Biochemist: A tryptophan sits in a loop at this site on the bacterial outer membrane lipoprotein Blc, our target, with a leucine and an arginine close by. We have a 63-residue minibinder against it.

Target: MAQADYLPHQTVEGEQPLPPVAQLDVERYLGTWNQLAAIPQIFTLQCARNVQAQYGLIDATAISVINTCQTWLRRTSRIEGFALVLDTETNAQLRVEFPSVPFSAGEEVNYVVTYIDEDYTWALVGDPERSSGFVLARDKHFSREQWQEVRQIVEARGYNSWRFWTTPTTGGKPVSLPLSIF

Starting binder: MKLDIKFEKDQGNRITLEDGSVIDHIVDKSKKTITLIEKDPDGNEVTMVYDKDGNPTITRKKK

Predicted structure:
């Protein structure tokens, strides 16, 4: 059970829906992203390392999604899906579906880009209720200062940073560490 | 690492990889455990059991 912490600066996750960025440039968002940190989920436990998302354009409001990772026996897991842009004012509130996953279909936003830097080098993504969250980057590593910035932004968006763990990545962090230590 | 999962019912899911590897995810509501079992076509196997506190136990079996 998530209880409010006495320490105000660490505290209760936000009660307002996770806000999107004001505008997302979809074409600049396409291509390959490395997941460098995330809130662990059951459906990603097969992924030991090297979690990537590949986004391509299907049409004006639809994006192809290919998620890959290396498993614990060093095999490739690959899942294909699509994302529908549901909020064309921001382009940052999407519905992602994977047809191979049971009960994936729906019409509600489940993918919110809540931060992206000016150069599109890294992003914070979650869902409106903050039941999920992940940090995507073009590079496979962050500097110490960048990890500190990532933690601060994760907290500014209303997450408890102890829920995020770094994703083991070849060329990056080799082990999973809680974001709260940065 | 702590998994933030609701243990509402027993569940099972199987993923088959392109190379023929099979991954099972098993949620045990009464024990509050999650088990991942990966088996590749060469007979190698890894089992991961996450307990109620999110601590994994990993067992490997070679062919």

What kind of evidence do we have?

Structural biologist: Every structure and every effect on binding here is computed rather than measured. Each candidate is compared with the template, the best design so far.

Biochemist: What does N13H do?

Structural biologist: It is predicted to be harmless, with no clear gain. Asn13, in the binder's first strand, only grazes target Pro102, while histidine rests against both Pro102 and Phe43. The template stays.

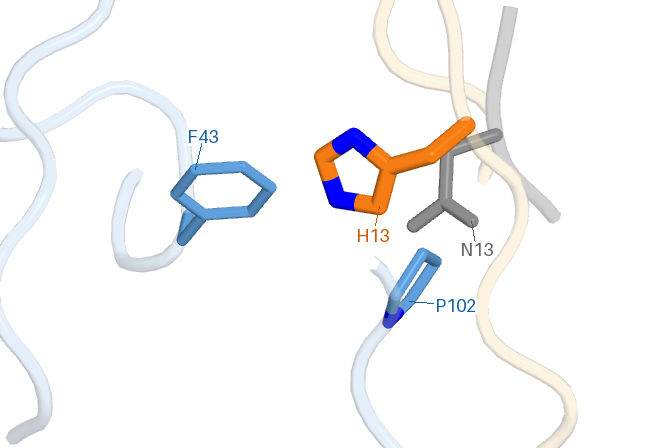
N13H beside target Phe43 and Pro102, with the old side chain gray, the new one orange and the target blue. Throughout, dashed lines are the polar contacts of just the one model drawn; some don't hold up in repeat predictions, and the text doesn't count them.

Biochemist: And L17V, in the same strand?

Structural biologist: Predicted binding is much weaker. Both side chains touch target Ser77, and binder Asp19 even gains packing on target Arg75, so the contacts leave the loss unexplained.

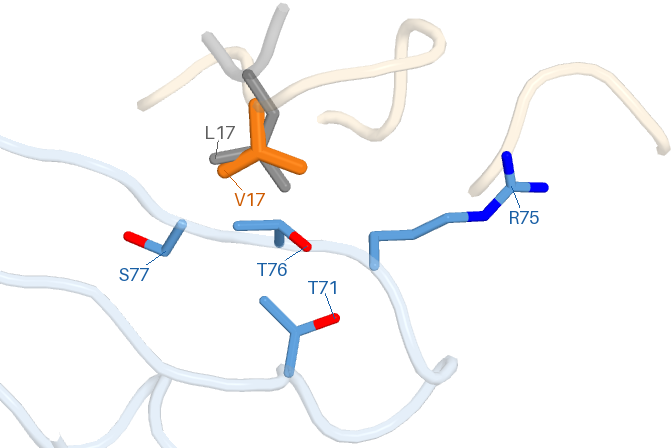
L17V with target Thr71, Arg75, Thr76 and Ser77.

Biochemist: What about G12Y?

Structural biologist: It is computed to be favorable and enters the template. Neither residue has a steady target contact. Perhaps tyrosine suits the first strand better than flexible glycine.

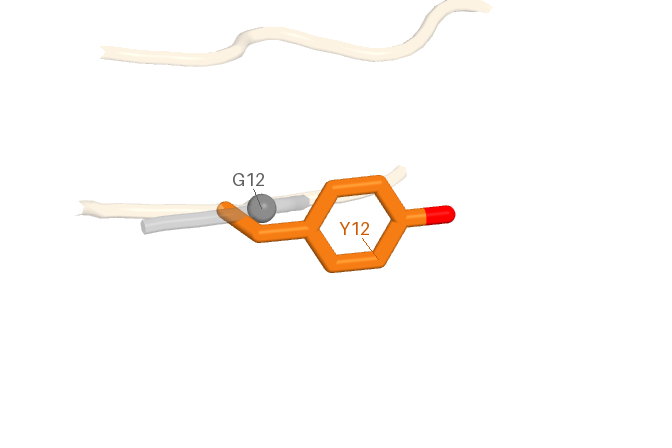
G12Y, with no target residue near enough to draw.

Biochemist: How does I23V+H25W+E38R+Y50V fare?

Structural biologist: It is expected to be a far weaker binder, and cannot be placed reliably. In the template, Glu38 in strand three hydrogen-bonds to target Thr71 and the backbone of Trp72 and Leu73. Arginine probably cannot accept those bonds, but the other mutations also alter residues touching Blc's Phe43, Leu45 and Gln46.

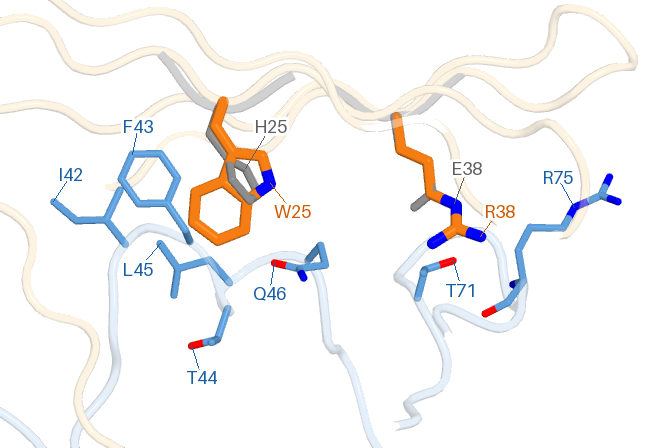
H25W and E38R, overlaid on the template's pose, near target Phe43, Gln46, Thr71 and Arg75.

Biochemist: Next, N44V?

Structural biologist: That is predicted to be very harmful. Asparagine and valine both lie against target Leu73 from strand four, so the contacts offer no explanation. Asparagine may support the neighboring turn.

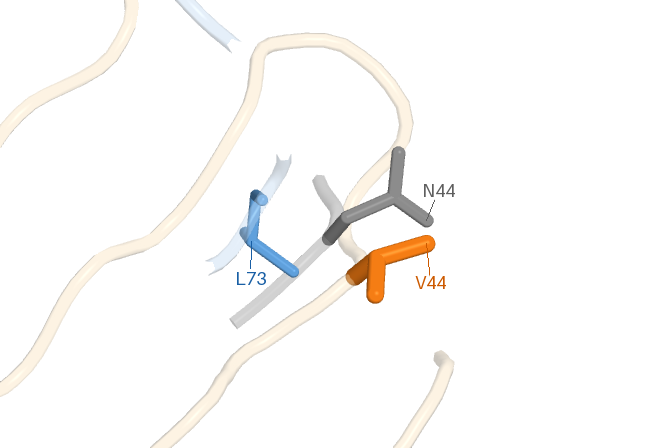
N44V beside target Leu73.

Biochemist: What comes of K2F+I5M+Q11D+I23T?

Structural biologist: Predicted binding is far weaker. In the binder's N-terminal loop, position 2 trades target Trp162 for Leu45, and position 5 trades Ile42 for Gln41. Asp11 has no steady partner, Thr23 keeps target Gln46, and binder Leu3, Asp4 and His25 lose contacts. No single cause can be separated out.

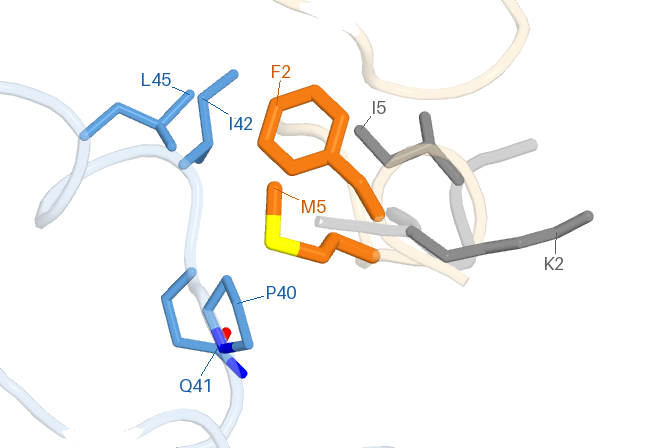
K2F and I5M, with the old binder overlaid on the new pose, near target Pro40, Gln41, Ile42 and Leu45.

Biochemist: And N13H+M48L?

Structural biologist: The pair is predicted to be helpful, and both are kept. His13 picks up target Phe43. In strand four, Leu48 retains methionine's contact with target Trp72, and binder Val46 joins it. Since N13H alone changed little earlier, I suspect leucine's fit against the ring, or the combination.

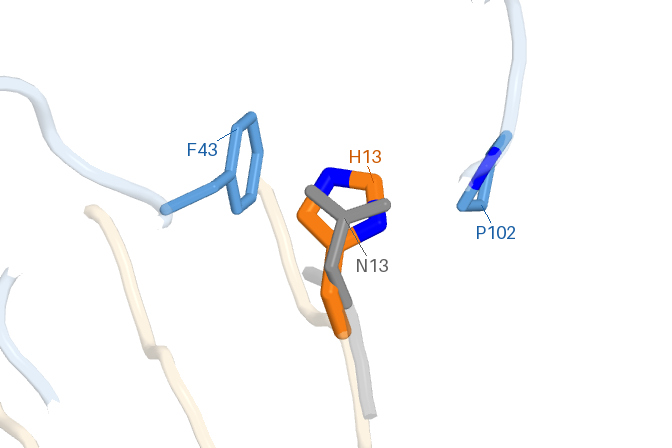
N13H with target Phe43 and Pro102.

Biochemist: What happens with D4L+Y50F?

Structural biologist: This candidate is expected to be a stronger binder and becomes the template. Position 4 exchanges a salt bridge to target Arg163 for packing on Trp162, while Phe50 keeps tyrosine's contact with target Leu45. Both mutations plausibly suit these nonpolar partners, though neither is tested alone.

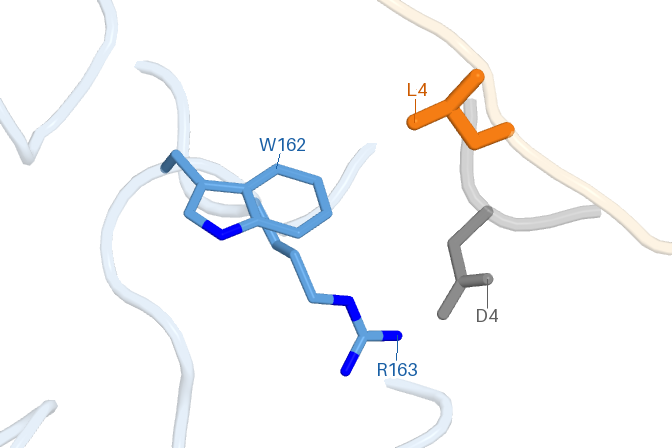
D4L beside target Trp162 and Arg163.

Biochemist: Then I5V+H13G+E18Q+D42N?

Structural biologist: The set is computed to be unfavorable. Val5 still touches target Ile42, and Gln18 only brushes Arg78. Gly13 has no side chain to offer target Phe43, and neutral Asn42, in a binder loop, gives up the salt bridge to target Arg75. Those losses may contribute.

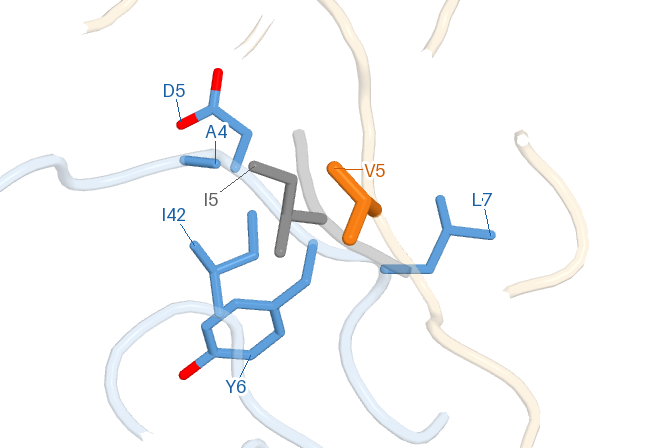
I5V near target Asp5, Tyr6, Leu7 and Ile42.

Biochemist: How about I5K+D19S+L36M+E38K?

Structural biologist: Predicted binding is much weaker, with no dependable pose. Ser19 cannot keep aspartate's salt bridge to target Arg75, and Lys5 puts charge where isoleucine met target Ile42. Again a positive residue replaces Glu38, which makes that position a suspect without proving it.

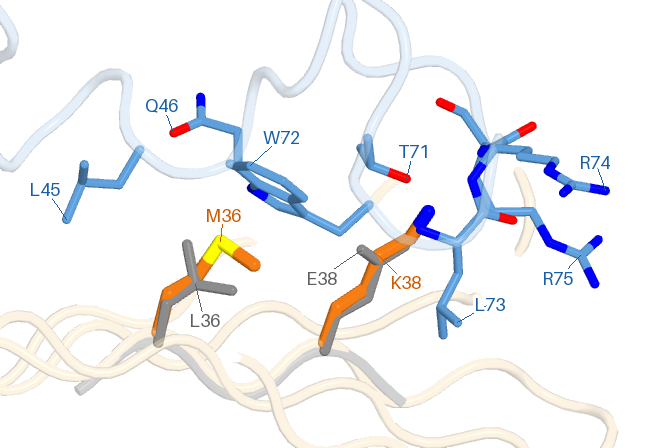
E38K and L36M, overlaid on the template's pose, near target Leu45, Thr71, Trp72 and Arg75.

Biochemist: What of Q11M+I15L+I34V+L36M?

Structural biologist: Predicted binding is stronger, and all four carry forward. In strand three, Met36 keeps target Leu45 and Gln46 and also reaches Trp72, while Val34 settles on Ile42. Met11 lies against target Gln3 and Phe43, though Leu15 loosens from Gln46. Binder His13 and His25 gain hydrogen bonds to the target backbone at Ser100 and Ile42, respectively. The benefit may be shared.

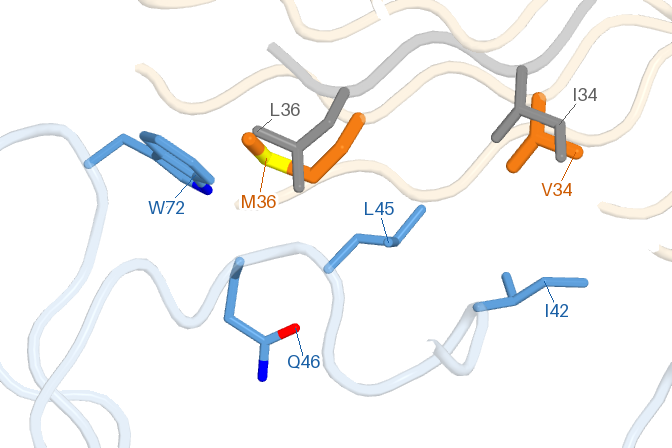
L36M and I34V with target Ile42, Leu45, Gln46 and Trp72.

Biochemist: And H25T, in strand two?

Structural biologist: It is computed to be about neutral, so the template stands. Histidine hydrogen-bonds to target Ile42 and Gln46 and touches Phe43, whereas threonine scarcely reaches Ile42. Those bonds appear dispensable.

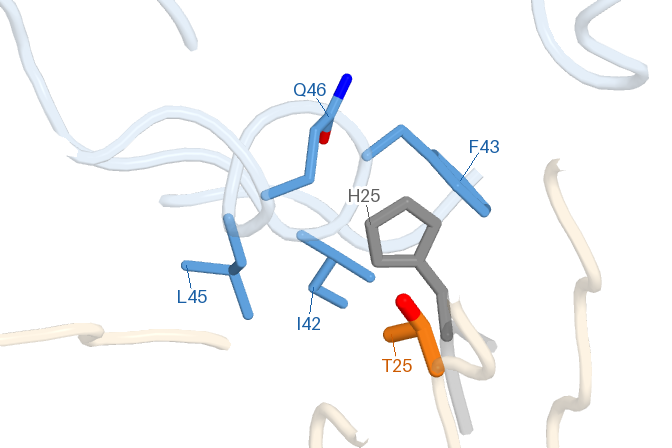
H25T near target Ile42, Phe43, Leu45 and Gln46.

Biochemist: What does L17Q+V46M+L48W+I58F give?

Structural biologist: It is expected to be a weaker binder. Gln17 adds a hydrogen bond to the backbone of target Arg78, and Met46 and Trp48 stay on target Trp72. However, binder Phe58 and Met36 lose touch with that ring, suggesting that the larger side chains crowd one another.

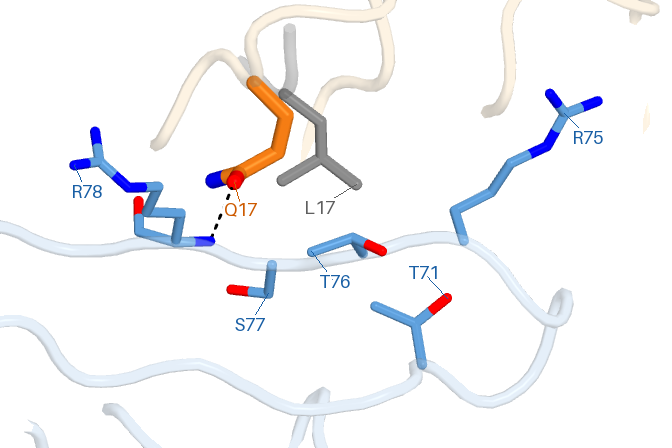
L17Q with target Thr71, Arg75, Thr76, Ser77 and Arg78.

Biochemist: And M1W+K2M+L17F+H25F?

Structural biologist: Together they are predicted to be harmful. Trp1 trades target Pro40 for Trp72, Met2 moves from target Trp165 to Trp162, and Phe17 adds target Arg75. Phe25 keeps packing but cannot form histidine's hydrogen bonds. Binder Glu38 and Asp40 lose packing on target Thr71 and Arg75, so the added bulk may shift the interface.

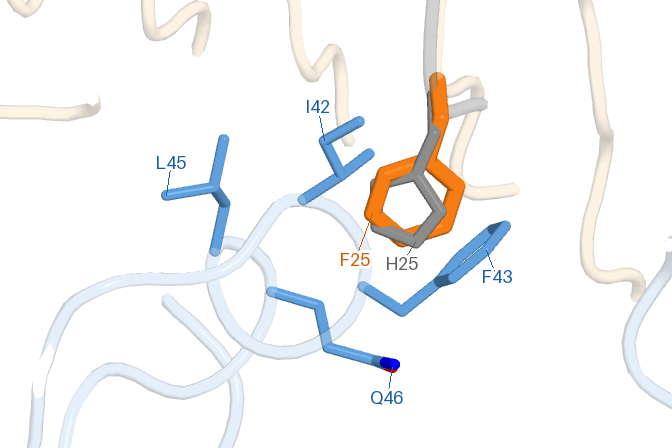
H25F near target Ile42, Phe43, Leu45 and Gln46.

Biochemist: What about H25I+M36L?

Structural biologist: Predicted binding is essentially unchanged, and the template stays. Ile25 swaps histidine's contacts for target Leu45, while Leu36 touches the same residues as methionine, including target Trp72. Methionine therefore seems not to be required.

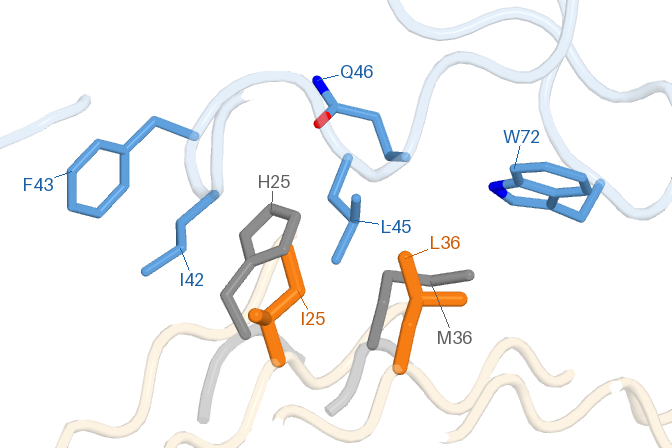
M36L and H25I with target Ile42, Phe43, Leu45, Gln46 and Trp72.

Biochemist: Which design is best overall?

Structural biologist: The one carrying D4L+Q11M+G12Y+N13H+I15L+I34V+L36M+M48L+Y50F. Its predicted binding is far stronger than the starting design's, and its modelled interface is confident.

Final binder: MKLLIKFEKDMYHRLTLEDGSVIDHIVDKSKKTVTMIEKDPDGNEVTLVFDKDGNPTITRKKK

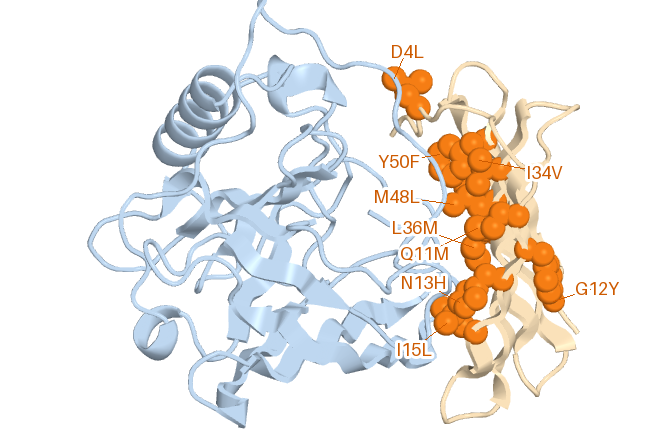
The final complex, with the target pale blue, the binder pale orange and the side chains changed from the start as orange spheres.

Biochemist: So what does Blc want from a binder?

Structural biologist: The predictions favor moderately sized nonpolar side chains at binder positions 36, 46, 48 and 58, around target Trp72. They also favor nonpolar residues at 5, 11, 34 and 50 against target Ile42, Phe43 and Leu45, and at 1, 3 and 4 against target Pro40, Trp162 and Trp165. On the polar side, they favor keeping binder Glu38 for its hydrogen bonds, with Asp19, Asp40 and Asp42 around target Arg75. Much of this rests on grouped mutations.

Single mutations support binder Tyr12, Leu17 and Asn44, while position 25 tolerates smaller residues. The predictions argue against valine at 17 or 44 and, less directly, against positive charge at 38, losing the acids near target Arg75, or crowding target Trp72 with bulky rings.